Client: The target is a winged helix-turn-helix domain-containing protein from Pseudomonas: MPVPTYDQFIEPILRFLAAHPEGAIAGEAHEAAAVTLGLSEAQRQETISSGQATYKSRSGWAHDRVRSMNPTF

The starting antibody Fv is: VH: QVQLQQPGAELVKPGTSMKLSCKASGYTFTSNNMHWVKQRPGQGLEWIGMISPGSGGTKYNENFKSKATLTVDKSSSTAYMQFSSLTSEDSAVYYCVRPADLLSLLYGAFDYWGQGTTLTVSS VL: DIVLTQSPASLAVSLGQRATISCRASESDPFGDFNGLHWYQQKPGQPPKLLIFRASTLQSGIPVRFSGSGSRTDFTLTINPVEADDVATYYCHQFFGLPPTFGSGTKLEIK

Computed backbone of the complex, before any changes:
């Protein structure tokens, strides 16, 4: 039931970026990951203390990890 | 049957430019990254840099920024490393390498290695 | 840059015995969970061959007598039992981030 950890967002993010070698908007990658992980509406509505959606915060960290290893994407 | 084909040896004179090739086959060339590694006896293995054939984007080891330029030709599925002004310190075996699969881009393991080009820079 | 310190630089092991090779990283992977520490075998005239990735995962086609362990900064490659075909130089490799770096190598011989 909890929002997936940032680790669990990494593979979906990577697969999306690899499928878009011409570039992609970060929000599109994060949403594609949420769809792949099957996030419920309740999970999508959970927020962190800043008011940002938890899943967007975690997918952003995963995206940063992917880029740190693959800056050429 | 992923293969990375490199010429076996190159003999060149100091001060010249040289372009080493790495022809990829057995996979979609633009679906993965290509890395280059230098090996000298006694100096071990050094990462030179990486290129994404799809975007053309590159990243270099700081120690090789002024020495090497990485390019690709997508139509021939070939990666290139060009040297600026060769010296005897450039004599080494140079490998092109690829991560095992898409997921290995997360942890950077190198499974597919070319056979290496032995570059000898001699006056 | 992350320095990988391998020990020993060389070792001689009797056939059928255990060989243990150590790799220590000067820094750990900041993301922790991937253990981007890998082991390669290299024989003369050949490119390195991937044995173990992510510290402990055996590459397809590699005999089970090769194993890896460790986390954070301390990693170990174990060969048990050692066979004649294992005469080679072994390298650890980190890809925690950029630049990836390699250990200086450990030469294994049969005594």
């Amino acid at each position: 039931m909890p929002v997936p950890t940032y680790d669990q967002f990494i593979e979906p993010i990577l697969r999306f970026l690899a499928a878009h070698p011409e570039g992609a908007i970060a929000g599109e990658a994060h949403e594609a990951a949420a769809v792949t992980l099957g996030l419920s509406e309740a999970q999508r509505q959970e927020t962190i203390s800043s008011g940002q959606a938890t899943y967007k915060s975690r997918s952003g960290w995963a995206h940063d990890r992917v880029r740190s290893m693959n800056p050429t994407f | 049957q992923v293969q990375l084909q490199q010429p076996g040896a190159e003999l060149v004179k100091p001060g010249t430019s040289m372009k080493l090739s790495c022809k990829a086959s057995g996979y979609t060339f633009t679906s993965n990254n290509m890395h280059w590694v230098k090996q000298r006896p006694g100096q071990g293995l050094e990462w030179i840099g990486m290129i994404s054939p799809g975007s053309g984007g590159t990243k270099y080891n700081e120690n090789f920024k002024s020495k090497a330029t990485l390019t690709v030709d997508k139509s021939s599925s070939t990666a290139y490393m060009q040297f600026s002004s060769l010296t005897s310190e450039d004599s080494a075996v140079y490998y092109c390498v690829r991560p095992a699969d898409l997921l290995s881009l997360l942890y950077g393991a190198f499974d597919y290695w070319g056979q290496g080009t032995t570059l000898t820079v001699s006056s | 840059d992350i320095v990988l310190t391998q020990s020993p630089a060389s070792l001689a092991v009797s056939l059928g015995q255990r060989a243990t090779i150590s790799c220590r990283a000067s820094e750990s992977d900041p993301f922790g969970d991937f253990n981007g520490l890998h082991w390669y075998q290299q024989k003369p005239g050949q490119p390195p061959k991937l044995l173990i990735f992510r510290a402990s995962t055996l590459q397809s086609g590699i005999p089970v007598r090769f194993s890896g362990s460790g986390s954070r900064t301390d990693f170990t490659l174990t060969i048990n039992p050692v066979e004649a075909d294992d005469v080679a130089t072994y390298y650890c490799h980190q890809f925690f981030g950029l630049p990836p770096t390699f250990g200086s190598g450990t030469k294994l011989e049969i005594k």

Consultant: All structures and binding effects here are model predictions, so experiments might show otherwise.

Client: Numbering each chain sequentially, with HC and LC marking the binder's heavy and light chains, would HC p.Lys59Leu bind better or worse than the starting design?

Consultant: Worse, by prediction. This CDR-H2 substitution removes a charge, but neither version has a reliable pose to explain the result.

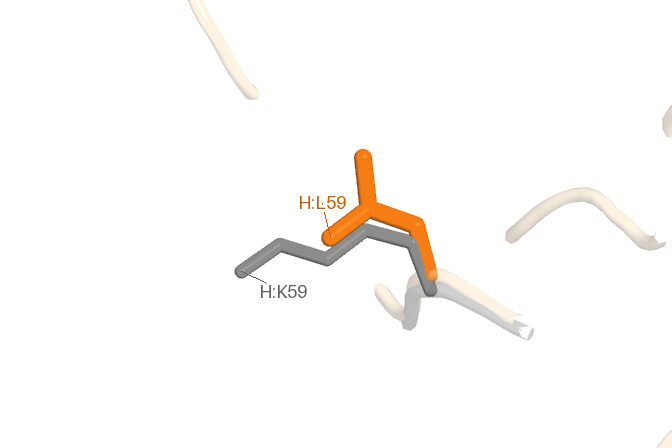
HC p.Lys59Leu, with the old binder overlaid on the new pose: old side chain gray, new orange, and no target residue (blue in other close-ups) near enough to draw. Dashes in these pictures mark polar contacts in a single prediction; the text follows the consensus of the predictions, so the two can differ.

Client: Is the mutant with HC p.Ser55Asn, p.Leu102Gly and p.Leu103Tyr a better binder?

Consultant: No, it's predicted to be poorer. These CDR-H2 and CDR-H3 substitutions leave the pose unsettled, so contacts offer no explanation.

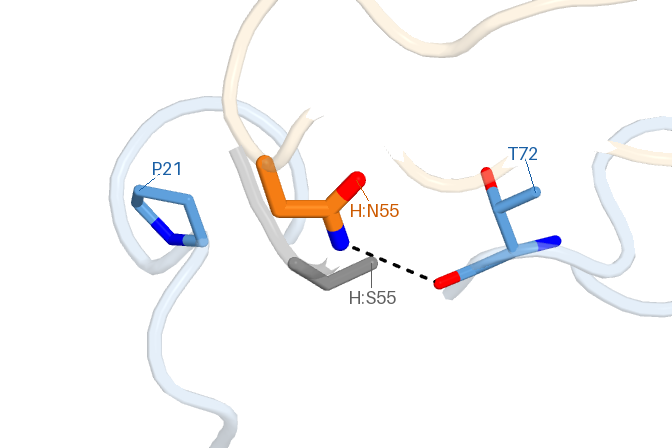
HC p.Ser55Asn with target Pro21 and Thr72.

Client: HC p.Asn33Pro, p.Ser52Leu and p.Leu106Pro: keep or toss?

Consultant: Toss; predicted binding worsens. Each heavy-chain CDR is altered, and prolines could constrain two of them, but the pose remains too uncertain to tell.

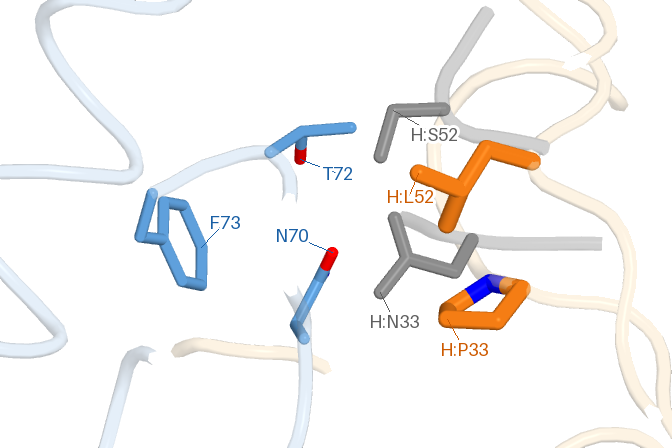
HC p.Ser52Leu and p.Asn33Pro with target Asn70, Thr72 and Phe73.

Client: Would you expect HC p.Leu103Met to help engage the target?

Consultant: Yes, it should help, and it becomes the incumbent. A credible pose emerges, with this CDR-H3 methionine against target Glu11. Its flexible, unbranched chain may fit that helix better than leucine.

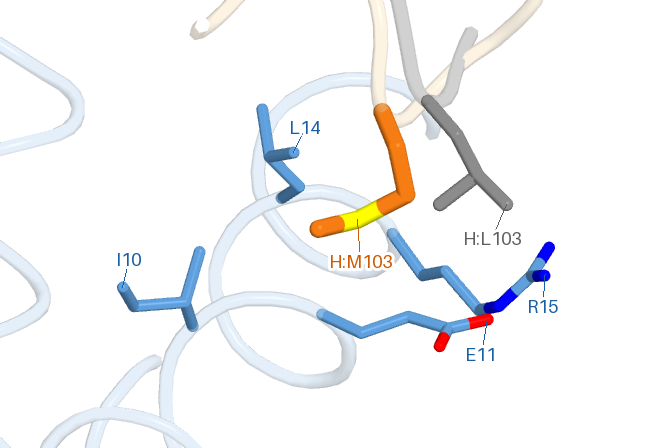
HC p.Leu103Met with target Ile10, Glu11, Leu14 and Arg15.

Client: Would HC p.Gly54Lys and p.Ser55Asn with LC p.Phe95Tyr bind better or worse than the incumbent?

Consultant: Worse, the predictions say. In the incumbent, HC Gly54 grazes target Pro21, HC Ser55 hydrogen-bonds to the target's Thr72 backbone, and LC Phe95 in CDR-L3 rests on target Met69. The mutant has no dependable pose, and the culprit is unclear.

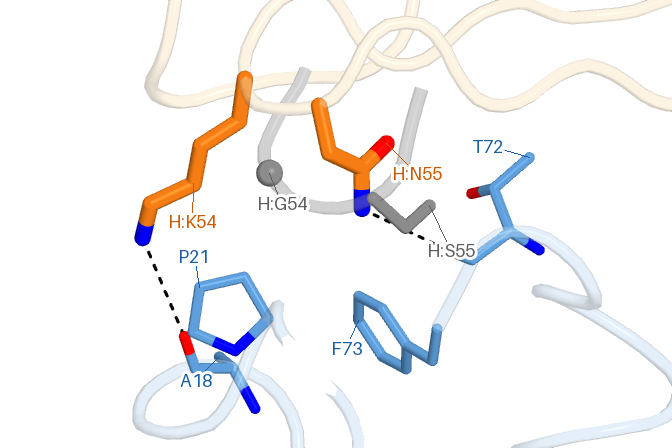
HC p.Ser55Asn and p.Gly54Lys with target Ala18, Pro21, Thr72 and Phe73.

Client: Does combining HC p.Ser52Asn and p.Gly57Lys with LC p.Asn35Ser make a better binder?

Consultant: Yes, in the model, and all three carry forward. In CDR-H2, HC Asn52 hydrogen-bonds to target Thr72 as serine did, now through the target's backbone, while HC Lys57 packs against that threonine, which glycine only brushed. LC Ser35 in CDR-L1 newly grazes target Arg65.

HC Ser55 loses its hydrogen bond, but HC Asn33 gains one to target Thr72, and HC Met50 and LC Leu98 pick up target Pro71 and Met69, respectively. A closer grip on this stretch may explain the gain.

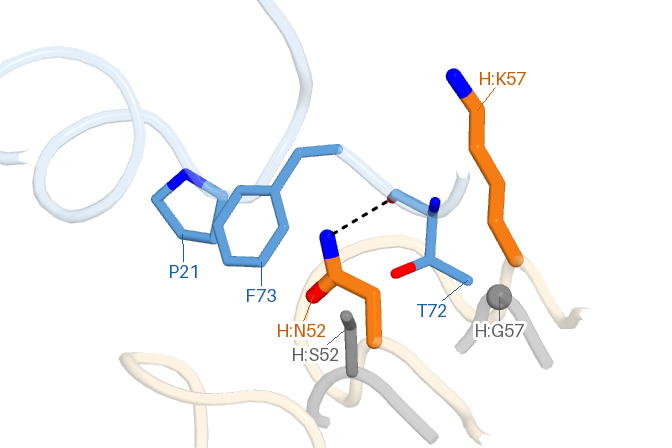
HC p.Ser52Asn and p.Gly57Lys with target Pro21, Thr72 and Phe73.

Client: HC p.Gly54Lys with LC p.Phe95Tyr and p.Leu98Ile: keep or toss?

Consultant: Toss; predicted binding worsens sharply. LC Phe95 and Leu98 cover target Met69 in the incumbent, the leucine also reaching Pro71, but the mutant has no settled pose. Lysine might crowd HC position 54 near target Pro21, though it isn't tested alone.

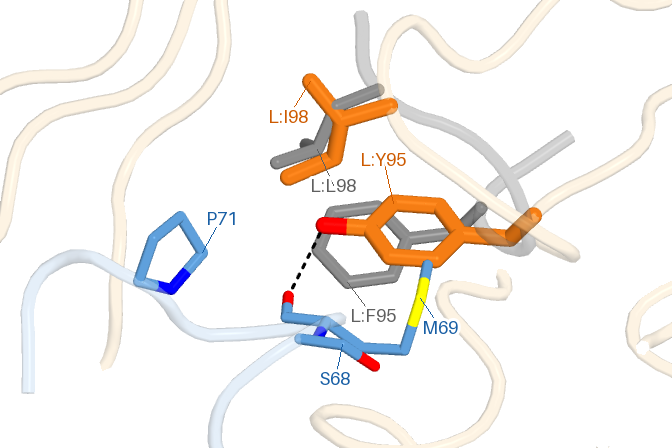
LC p.Leu98Ile and p.Phe95Tyr with target Ser68, Met69 and Pro71.

Client: Would you expect HC p.Ser55Asn with LC p.Pro30Gly and p.Phe95Tyr to help?

Consultant: Yes, it should help greatly, and this is the new incumbent. HC Ser55 merely skims target Pro21 and Thr72, whereas the longer asparagine hydrogen-bonds to both backbones, plausibly bridging two loops. LC Tyr95 keeps the aromatic packing on target Met69, and LC position 30 has no steady contact either way. HC Met50 adds target Asn70, and HC Leu106 shifts from target Val66 to Met69.

HC Asn55 and LC Tyr95 both appear in earlier losing mutants, so context seems to matter, and no substitution earns sole credit.

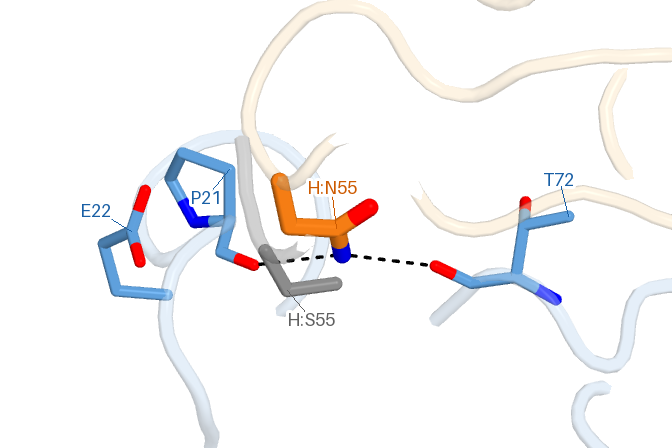
HC p.Ser55Asn with target Pro21, Glu22 and Thr72.

Client: Would HC p.Asn52Asp, p.Leu102Gly and p.Leu105Phe bind better or worse?

Consultant: Far worse, by prediction, with no trustworthy pose. Glycine removes the side chain that HC Leu102 lays on target Leu14 and Arg15. Aspartate cannot donate a side-chain hydrogen bond, as HC Asn52 may do to the target's Thr72 backbone. Phenylalanine adds bulk where HC Leu105 meets target Phe73. Any of these could contribute.

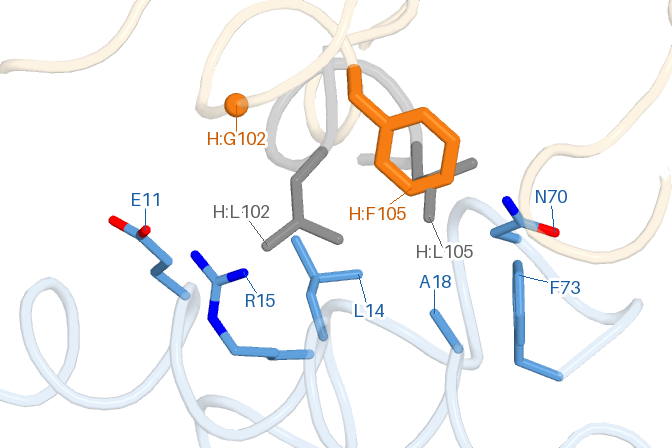
HC p.Leu105Phe and p.Leu102Gly, overlaid on the earlier design's pose, with target Leu14, Arg15, Asn70 and Phe73.

Client: Is the version with HC p.Gly54Ser, p.Thr58Ile and p.Leu105Phe a better binder?

Consultant: No, it's predicted to be much poorer. HC Ser54 presses on target Pro21, which glycine only grazed, and HC position 58 still skims target Thr72. HC Phe105 touches target Leu14 as well as Phe73, but loses leucine's backbone hydrogen bond to Asn70. The salt bridge from LC Asp33 to target Arg65 also goes. New contacts elsewhere apparently don't compensate.

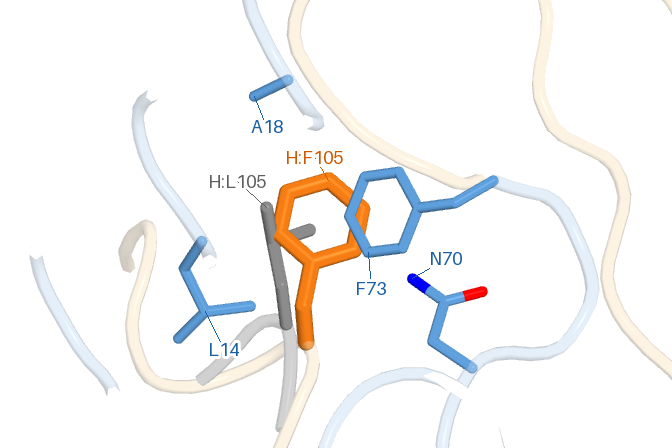
HC p.Leu105Phe with target Leu14, Ala18, Asn70 and Phe73.

Client: HC p.Thr58Ala: keep or toss?

Consultant: Toss; computed binding falls steeply. Both residues only brush target Thr72, yet HC Met50 loses target Asn70 and Thr72, and HC Leu106 loses target Met69. Meanwhile LC Phe34 gains target Tyr6, Asp7 and Ile10. The threonine may support CDR-H2's shape and thereby the binder's seating.

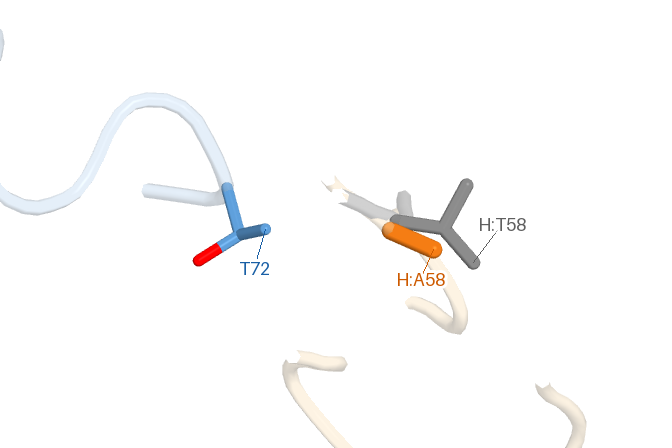
HC p.Thr58Ala with target Thr72.

Client: Would you expect HC p.Lys57Val, p.Thr58Ile and p.Leu105Glu to help?

Consultant: No, they should hinder engagement severely. Contacts explain little: HC Val57 still packs on target Thr72, HC Ile58 loses just a faint touch there, and HC Glu105 retains the backbone bond to target Asn70 and packing on Phe73. Placing a charge against that ring may be costly, as may losing HC Thr58.

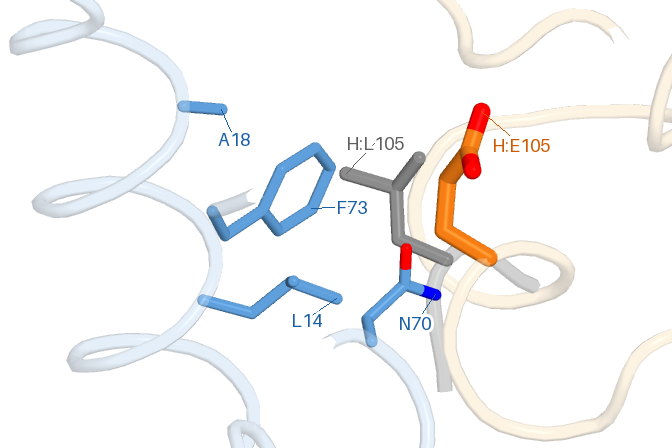
HC p.Leu105Glu with target Leu14, Ala18, Asn70 and Phe73.

Client: Would HC p.Asn33Gly with LC p.Asp29Leu and p.Gly97Asp bind better or worse?

Consultant: Much worse, in the model, and the pose becomes uncertain. HC Asn33 in CDR-H1 hydrogen-bonds to target Asn70 and Thr72, so removing its side chain is a plausible cause. LC Asp29 and Gly97 only graze target Arg65 and Met69, respectively, but their replacements could matter too.

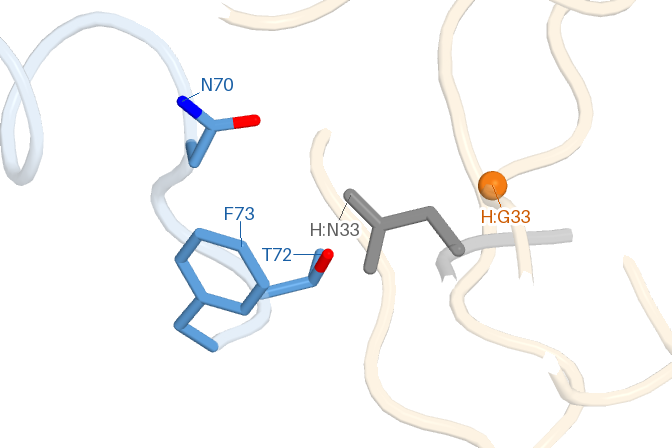
HC p.Asn33Gly with target Asn70, Thr72 and Phe73.

Client: Do HC p.Gly54Ala and p.Thr58Arg with LC p.Phe31Tyr give a better binder?

Consultant: No, a poorer one is predicted. HC Ala54 packs more closely on target Pro21, HC Arg58 still skims target Thr72, and LC Tyr31 in CDR-L1 adds target Tyr6 to its contact with Arg65. That doesn't explain a decline; altered CDR-H2 geometry might.

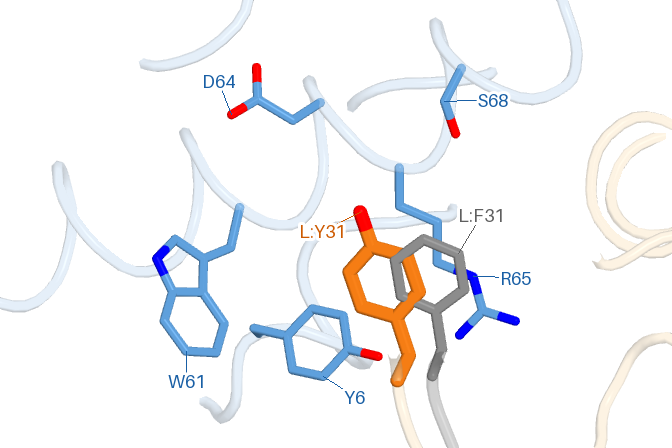
LC p.Phe31Tyr with target Tyr6, Trp61, Asp64, Arg65 and Ser68.

Client: HC p.Ser31Asn and p.Asn52Tyr with LC p.Leu98Ile: keep or toss?

Consultant: Toss; expected binding worsens greatly. HC Tyr52 trades the backbone bond to target Thr72 for one to Ala18 and packs on Pro21, Thr72 and Phe73. HC position 31 stops grazing target Ala18, LC Ile98 keeps target Pro71 but loses Met69, and HC Met50 loses target Asn70. The bulky ring may disturb the fit despite its wider reach.

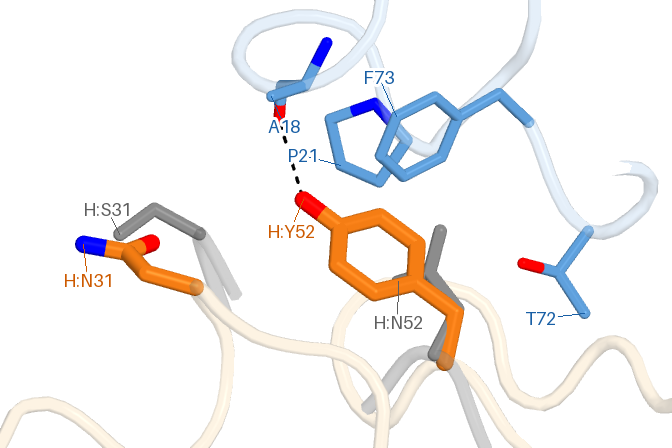
HC p.Asn52Tyr and p.Ser31Asn with target Ala18, Pro21, Thr72 and Phe73.

Client: Would you expect HC p.Gly54Lys and p.Met103Leu with LC p.Asp33Gly to help?

Consultant: No, they should hinder engagement badly. HC Lys54 presses on target Pro21. HC Leu103 meets only target Glu11, where methionine also covers Ile10 and Leu14. LC Gly33 removes a charge uncomfortably near target Asp7, but sacrifices the Arg65 salt bridge. HC Leu106 also slips from target Met69 to Val66. The lost packing and charge pair probably outweigh any relief.

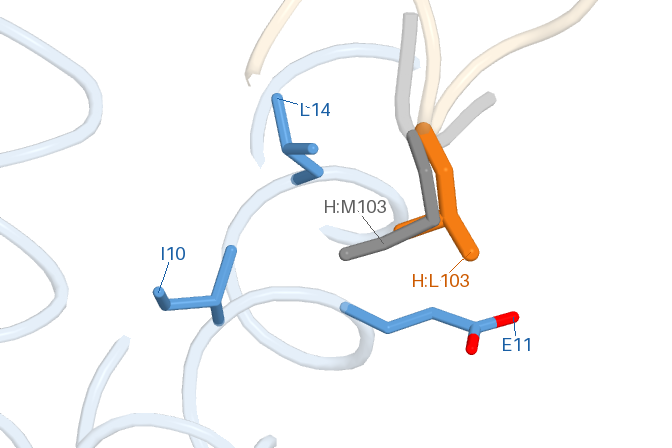
HC p.Met103Leu with target Ile10, Glu11 and Leu14.

Client: Which design is best overall?

Consultant: The one carrying HC p.Ser52Asn, p.Ser55Asn, p.Gly57Lys and p.Leu103Met with LC p.Pro30Gly, p.Asn35Ser and p.Phe95Tyr. It is predicted to bind far better than the start, with moderate confidence in its interface: VH: QVQLQQPGAELVKPGTSMKLSCKASGYTFTSNNMHWVKQRPGQGLEWIGMINPGNGKTKYNENFKSKATLTVDKSSSTAYMQFSSLTSEDSAVYYCVRPADLMSLLYGAFDYWGQGTTLTVSS VL: DIVLTQSPASLAVSLGQRATISCRASESDGFGDFSGLHWYQQKPGQPPKLLIFRASTLQSGIPVRFSGSGSRTDFTLTINPVEADDVATYYCHQYFGLPPTFGSGTKLEIK

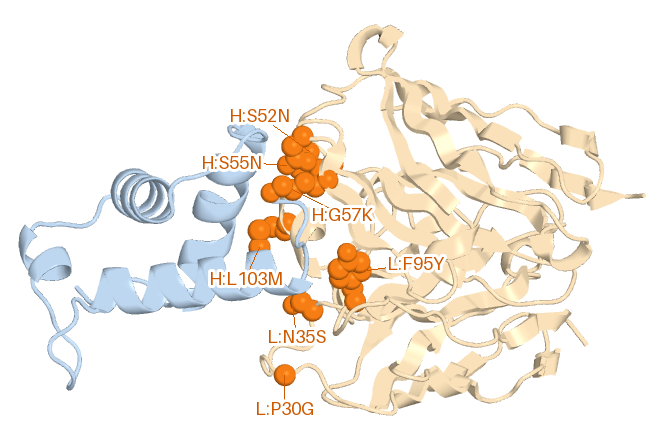
The final complex, target pale blue and binder pale orange, with side chains that differ from the start as orange spheres.

Client: What does this target want from a binder?

Consultant: The predictions favor compact hydrogen-bonding side chains around its loops: asparagines at HC 33, 52 and 55, all reaching target Thr72. HC Met50, Lys57 and Lys59 pack along target Asn70 to Thr72.

Against the helices and target Phe73, they favor aliphatic side chains: methionine at HC 103 and leucines at HC 102, 105 and 106. LC Tyr95 and Leu98 cover target Met69, while LC Phe31 packs on target Arg65 and LC Asp33 pairs with its charge.

They argue against replacing HC Thr58, slight as its contact is. Enlarging HC Gly54, putting a ring or an acid at HC 52 or 105, and using isoleucine at LC 98 also look unfavorable, though each appears only alongside other substitutions. Extra contacts alone are no assurance of better predicted binding.